# Exploring a nanobody interface with a DUF4102 protein

The target is a DUF4102 domain-containing protein from Pseudomonadota.

Target sequence: MAKQRDKLTDKEVKNATISERLRKLSDGRGLQLWIMPTGAKYWRLEFRHLGRRKLLALGTYPDVSLASARDKADAAPLH

Starting nanobody, numbered sequentially along the chain: QVQLVESGGGLVQAGGSLRLSCAASGSIAEINLMGWYRQAPGKQRELVATIDSGGSIRYADSVKGRFTISRDNAKNTVYLQMNSLKPEDTAVYYCRHADYTIDDTYEYWGQGTQVTVSS

Predicted starting complex, target first:
Amino acid sequence: MAKQRDKLTDKEVKNATISERLRKLSDGRGLQLWIMPTGAKYWRLEFRHLGRRKLLALGTYPDVSLASARDKADAAPLH
Amino acid sequence: QVQLVESGGGLVQAGGSLRLSCAASGSIAEINLMGWYRQAPGKQRELVATIDSGGSIRYADSVKGRFTISRDNAKNTVYLQMNSLKPEDTAVYYCRHADYTIDDTYEYWGQGTQVTVSS
Repeated sequence: MAKQRDKLTDKEVKNATISERLRKLSDGRGLQLWIMPTGAKYWRLEFRHLGRRKLLALGTYPDVSLASARDKADAAPLH
Repeated sequence: QVQLVESGGGLVQAGGSLRLSCAASGSIAEINLMGWYRQAPGKQRELVATIDSGGSIRYADSVKGRFTISRDNAKNTVYLQMNSLKPEDTAVYYCRHADYTIDDTYEYWGQGTQVTVSS
């Protein structure tokens, strides 16, 4: 199975629609964009710590761009 | 499990103000959303205002500039300050709380509080 990363485009992130439900878009390797019903777009990194799944906040789009979110995910002290 | 306690509704003259409160208790997720919906007779329930745990806010167009949502994270309580009330704001107002976990979303709704705005 090929490892998938960099699955999102800037256009997809910018144009993601708002819903009354939380939407999650995956970029791969645990990096996700969470689109809140408020319209806020939060970068999250899913990782494991001591056998438990956890989320790390990497910032808010657009202040943190897709490229910056990827850099932050790669630099996280969890890998 | 989350329990919601709503308060603050009532009867008010047009141009008046009311403040709604909704306190959430129980096991509350770090990533969450609180807010208010309303339903008038014969209409579908509609968004009024939401605020998430990160502080982002969304209002319905019909209430922008008149209503203000805020939250007290220490008390897990959301407030809706409703100013410049109009007869069109008459509805049952429902508190909504959504918890977002890695696996699931859990939604909770209050029983509703009546707001009546007389001309």

All structures and binding effects here are computed rather than measured, so they may be mistaken.

## 1. Y100G

Tyr100, in the binder's CDR3 loop, rests against the target's Leu22, Met36 and Pro37. Replacing it with glycine is predicted to be severely damaging, and the parent sequence stays as it is.

The model cannot place this variant on the target with confidence. Glycine has no side chain to cover that nonpolar patch, and it may also make the loop more flexible.

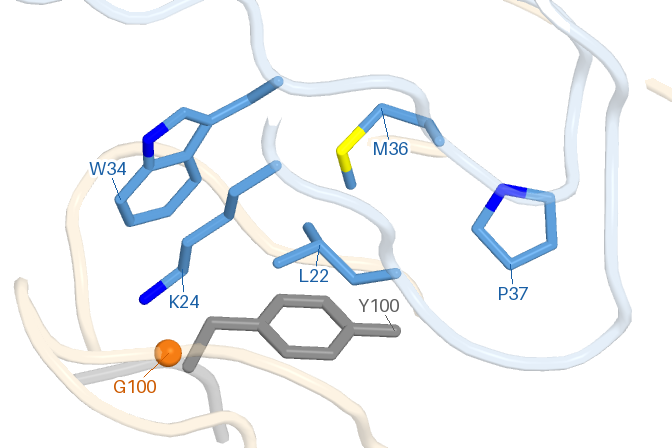
Y100G beside target Leu22, Lys24, Trp34, Met36 and Pro37, with the old side chain in gray, the new one in orange and target residues in blue. Only one of the repeated predictions is pictured each time, with dashes for its possible hydrogen bonds; the description keeps to bonds found in a majority of the models.

## 2. E30K

This replacement reverses the charge of Glu30, a CDR1 residue with no stable target contact. The design is predicted to bind better and becomes the parent sequence.

Lys30 finds no lasting partner on the target either, so the contacts do not explain the gain.

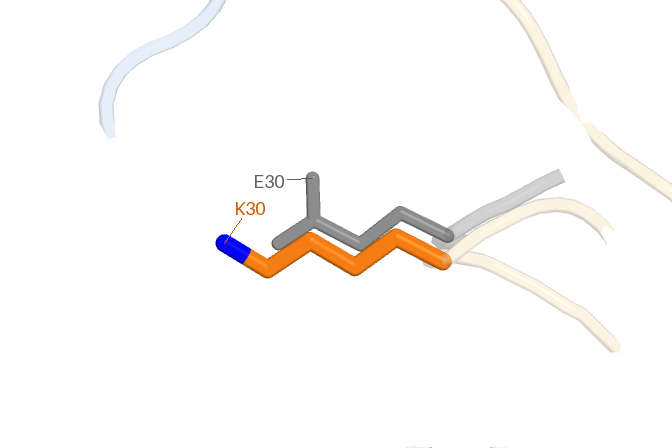
E30K, with no target residue near enough to be drawn.

## 3. N32Y

Asn32 in CDR1 only grazes the target's Met36. Tyrosine here is predicted to be tolerated, with essentially no change, and is not carried forward.

The ring makes the same marginal contact with Met36. Its extra surface apparently finds little to cover.

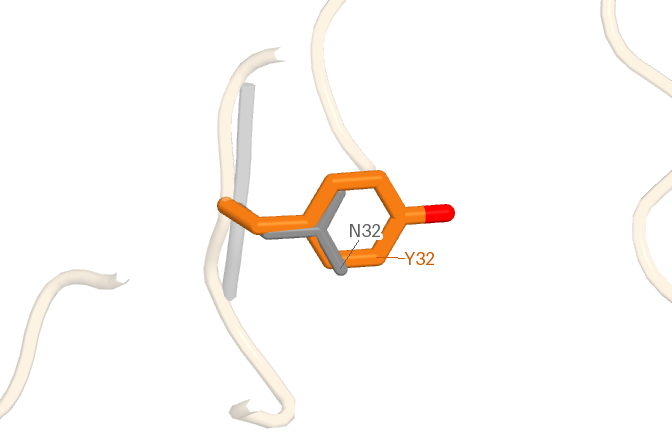
N32Y, shown without target residues because none lies close enough.

## 4. S56Y

Ser56 in CDR2 brushes the target's Thr38, Ala40 and Tyr42. With tyrosine in its place, predicted binding is about the same, so the parent sequence keeps serine.

Tyr56 does settle against target Ala40, Tyr42 and Thr60. The cost of confining a large side chain may offset the added contact.

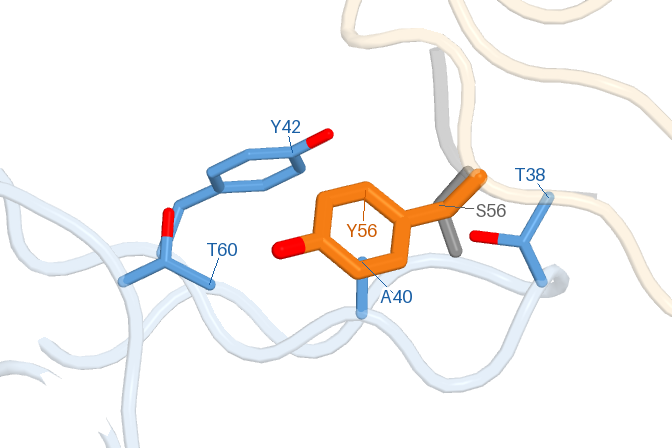
S56Y near target Thr38, Ala40, Tyr42 and Thr60.

## 5. N32D, S56L and I57L

The residues replaced here all touch the target lightly: Asn32 in CDR1 at Met36, Ser56 in CDR2 at Thr38, Ala40 and Tyr42, and its neighbor Ile57 at Thr38. The combination is computed to be highly unfavorable and is dropped.

Asp32 and Leu57 keep the faint contacts of their predecessors, Leu56 leans on target Ala40, and the binder's Ile31 gains contact with target Met36. None of this accounts for the decline, and no single replacement can be blamed.

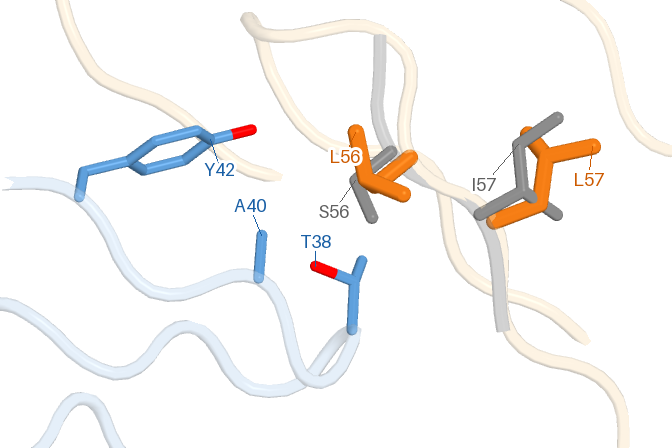
S56L and I57L alongside target Thr38, Ala40 and Tyr42.

## 6. I51S

Ile51 in CDR2 makes only glancing contact with the target's Thr38. Swapping it for serine is predicted to be advantageous, and I51S joins E30K in the parent sequence.

Ser51 touches Thr38 just as lightly. This position usually faces into the nanobody's own fold, so a smaller residue might adjust how CDR2 sits, but the contacts offer no explanation.

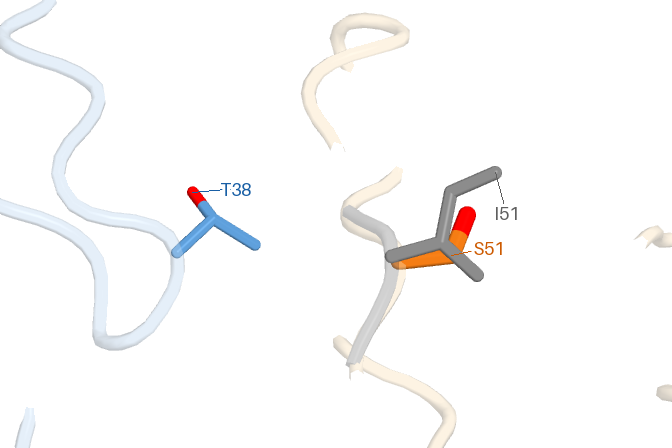
I51S next to target Thr38.

## 7. G54E

Gly54 in CDR2 skims the target's Tyr42. Glutamate is predicted to be tolerated here, leaving binding about level, and the parent sequence is unchanged.

Glu54 lies against Tyr42 and forms a salt bridge with target Arg44, while the binder's Ser56 gains a hydrogen bond to target Thr38. Charged groups must shed water to pair up, which may be why the new bridge brings no net benefit.

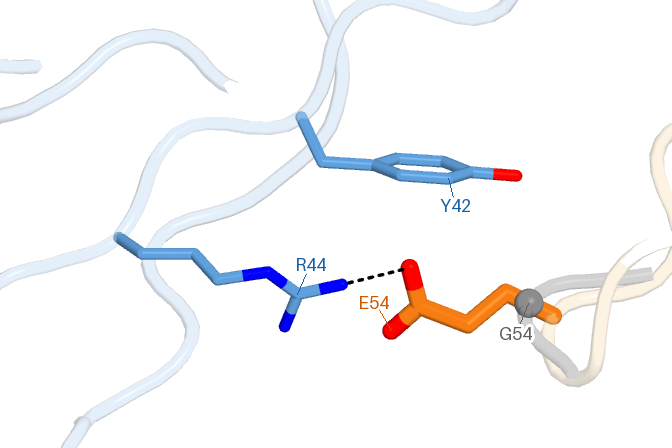
G54E with target Tyr42 and Arg44.

## 8. I31R, R96N and Y100I

In the parent sequence, Ile31 of CDR1 sits against the target's Trp34 and Arg44. In CDR3, Arg96 holds target Glu20 through a salt bridge and a hydrogen bond to its backbone, while Tyr100 covers target Leu22 and Met36. With all three replaced, the design is predicted to bind far worse and is set aside.

No reliable binding arrangement emerges. Arginine at 31 could be repelled by target Arg44, asparagine lacks the reach and charge of Arg96, and isoleucine lacks tyrosine's flat face. Their separate effects are unknown.

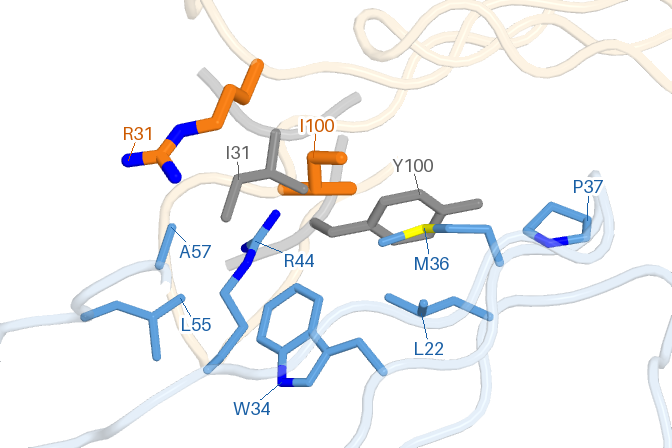
Y100I and I31R among target Leu22, Trp34, Met36, Pro37, Arg44, Leu55 and Ala57.

## 9. G54E, S56G and T101Y

In CDR2, Gly54 lightly touches the target's Tyr42, and Ser56 brushes Thr38, Ala40 and Tyr42. In CDR3, the backbone of Thr101 hydrogen-bonds to target Lys24. Replacing them together is computed to be favorable, and all three replacements enter the parent sequence.

Glu54 again meets Tyr42 and pairs with target Arg44, and the Gly56 backbone now hydrogen-bonds to Tyr42. Tyr101 loses the bond to Lys24 and only grazes that residue and target Trp34. Since G54E alone made little difference, the gain probably requires at least one of the other replacements. Glycine may let CDR2 approach Tyr42 more closely, though no design tests it alone.

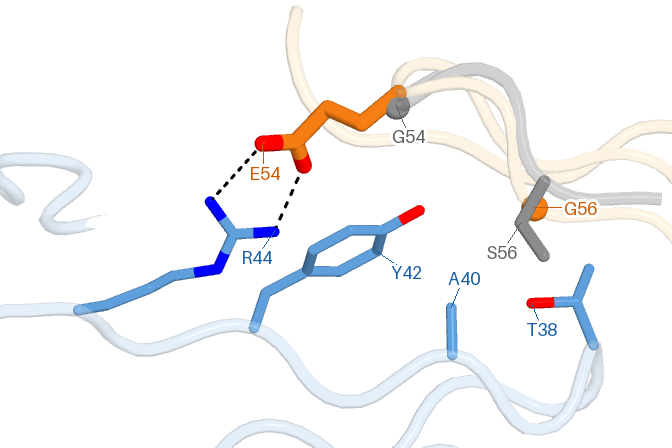
S56G and G54E facing target Thr38, Ala40, Tyr42 and Arg44.

## 10. G55Y

Gly55, between the binder's Glu54 and Gly56, has slight contact with the target's Tyr42. A tyrosine at this spot is predicted to be very damaging, so glycine stays.

The modelled position of the binder becomes uncertain. The CDR2 turn may need a backbone shape that glycine adopts easily, or the ring may simply have no room.

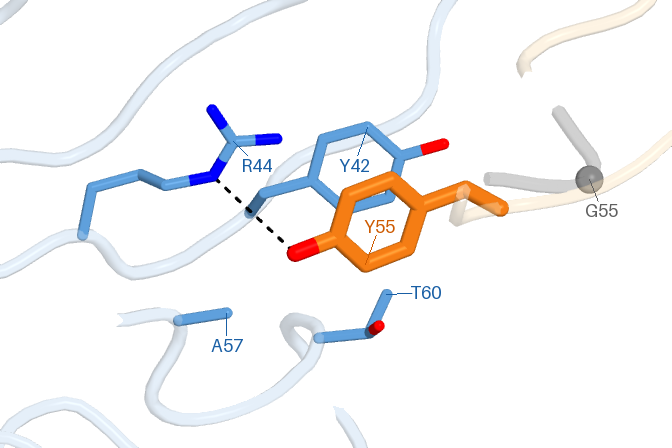
G55Y near target Tyr42, Arg44, Ala57 and Thr60.

## 11. D52N

Asp52 in CDR2 nestles against the target's Met36, Thr38 and Tyr42 and hydrogen-bonds to the latter two. The asparagine design is predicted to bind much worse and is not kept.

It yields no dependable model of the complex. Asparagine is nearly the same size, but it is neutral and trades an accepting oxygen for a donating amide group. This suggests that the hydroxyls of Thr38 and Tyr42 prefer a charged acceptor.

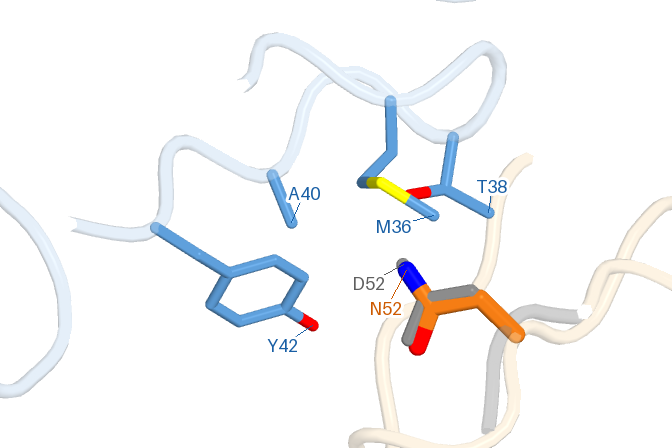
D52N laid onto the parent sequence's pose, with target Met36, Thr38, Ala40 and Tyr42.

## 12. D52G

This replacement removes the side chain through which the binder's Asp52 engages target Met36, Thr38 and Tyr42. The result is computed to be unfavorable, and aspartate remains.

Gly52 retains only a faint contact with Thr38. The backbone hydrogen bond to Tyr42 shifts from the binder's Gly56 to Glu54, and Arg96 loses its bond to the backbone of target Glu20. Losing the carboxylate seems to unsettle the interface beyond CDR2.

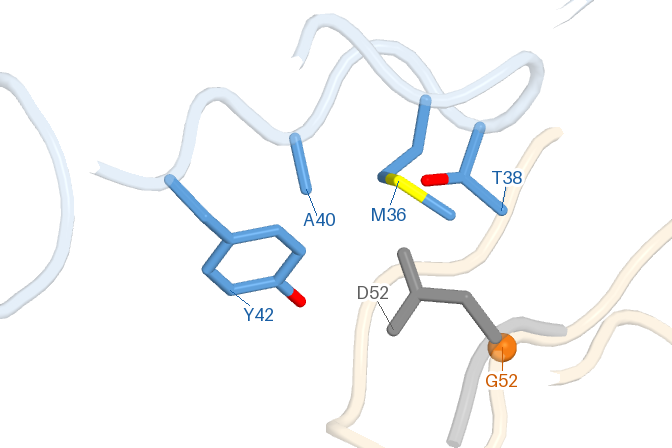
D52G with target Met36, Thr38, Ala40 and Tyr42.

## 13. Y100K

Lysine takes the place of Tyr100, the CDR3 residue lying against the target's Leu22 and Met36. Predicted binding is far worse, and the parent sequence retains tyrosine.

Lys100 hardly reaches Leu22 and leaves Met36. The binder's Glu54 gains a backbone hydrogen bond to target Tyr42, but Ile31, Thr50 and Arg96 lose contacts with target Arg44, Thr38 and Glu20, respectively. Like glycine, a slender charged chain appears unable to stand in for a broad ring on this nonpolar patch.

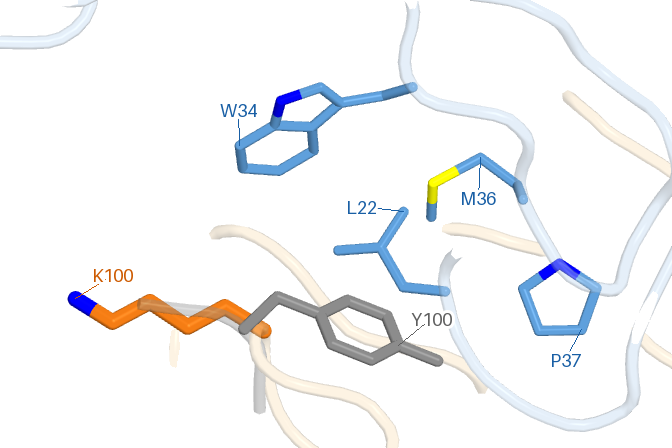
Y100K beside target Leu22, Trp34, Met36 and Pro37.

## 14. D52S, R96S and I102T

Asp52 in CDR2 hydrogen-bonds to the target's Thr38 and Tyr42, and Arg96 in CDR3 to the backbone of target Glu20. Ile102, also in CDR3, lies along target Arg53, Lys54 and Leu55, with its backbone bonded to Lys24. Exchanging them for small polar residues is predicted to be severely damaging, and the design is discarded.

The model finds no convincing placement for it. Given the other results at position 52, losing aspartate could be enough, so this design says little about positions 96 and 102 individually.

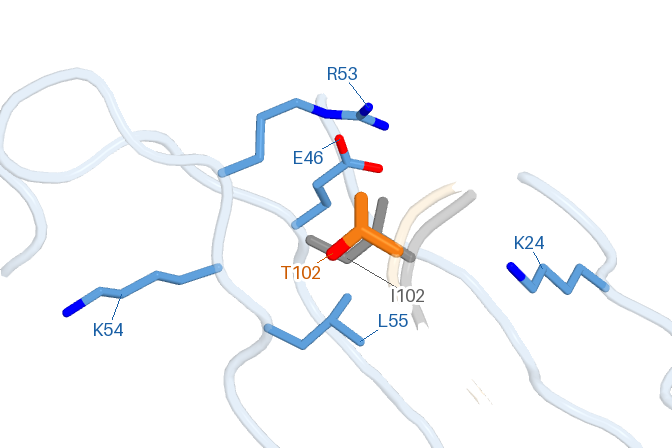
I102T laid onto the parent sequence's pose, with target Lys24, Glu46, Arg53, Lys54 and Leu55.

## 15. D52A

Alanine trims the binder's Asp52 to a methyl group where it meets target Met36, Thr38 and Tyr42. This is computed to be strongly unfavorable and is not adopted.

Ala52 just brushes Met36 and Thr38, and the backbone bond to Tyr42 moves from the binder's Gly56 to Gly55. The missing carboxylate is again the likely cause, although the contacts do not show why alanine fares worse than glycine.

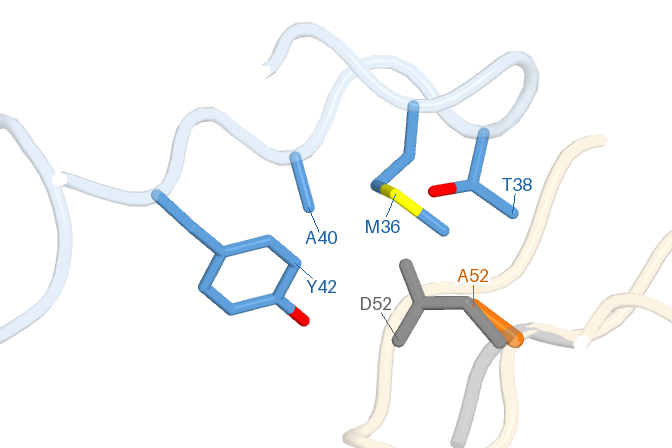
D52A with target Met36, Thr38, Ala40 and Tyr42.

## 16. I102L

Ile102 in CDR3 rests along the target's Arg53, Lys54 and Leu55 and bonds to Lys24 through its backbone. Its isomer leucine is predicted to be tolerated, with no appreciable change, so isoleucine is retained.

Leu102 keeps the backbone bond and the contacts with Arg53 and Leu55, while trading target Lys54 for Glu46. Either nonpolar shape seems to suit this stretch.

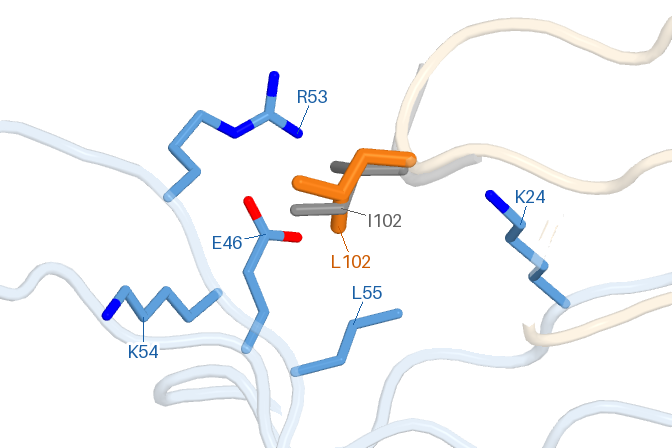
I102L among target Lys24, Glu46, Arg53, Lys54 and Leu55.

## What this target wants from a binder

The best design comes from design 9 and carries E30K, I51S, G54E, S56G and T101Y. It is predicted to bind far better than the starting nanobody, with a confidently modelled interface.

Final sequence: QVQLVESGGGLVQAGGSLRLSCAASGSIAKINLMGWYRQAPGKQRELVATSDSEGGIRYADSVKGRFTISRDNAKNTVYLQMNSLKPEDTAVYYCRHADYYIDDTYEYWGQGTQVTVSS

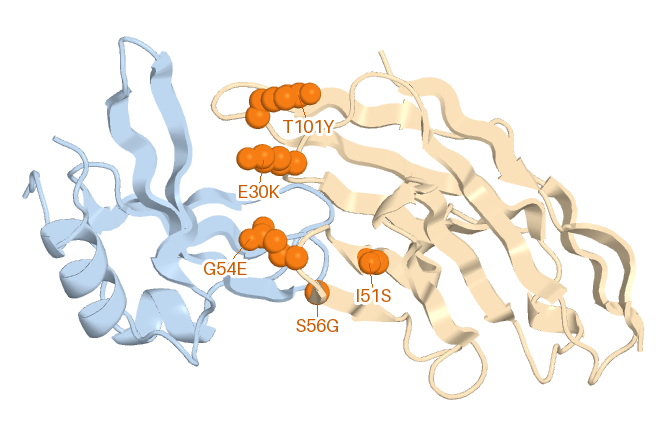
The final complex, with the target in pale blue, the binder in pale orange and side chains that differ from the start as orange spheres.

The predictions most clearly favor keeping the binder's Asp52, whose carboxylate bonds to target Thr38 and Tyr42, and Tyr100, whose ring covers target Leu22 and Met36. They also favor glycine at 55. Around it, Glu54 pairs with target Arg44 and the Gly56 backbone bonds to Tyr42, though their predicted benefit appears only as a set with Tyr101. Lys30 and Ser51 each help for reasons the contacts leave open.

Elsewhere, the modelled interface uses nonpolar side chains: isoleucine or leucine at binder position 102 against target Arg53 and Leu55, Ile31 against Trp34 and Arg44, and Leu33 against Pro37. The binder's Arg58 and Arg96 reach the target backbone at Pro37 and Glu20, its Asp103 pairs with Arg53, and its Tyr37 and Thr50 touch Glu20 and Thr38. Apart from 102, none of these positions is tested alone.

The predictions argue against neutral substitutes for Asp52, glycine or lysine at 100, and a bulky ring at 55. They give tyrosine at 32 or 56 no advantage, even where it adds contact.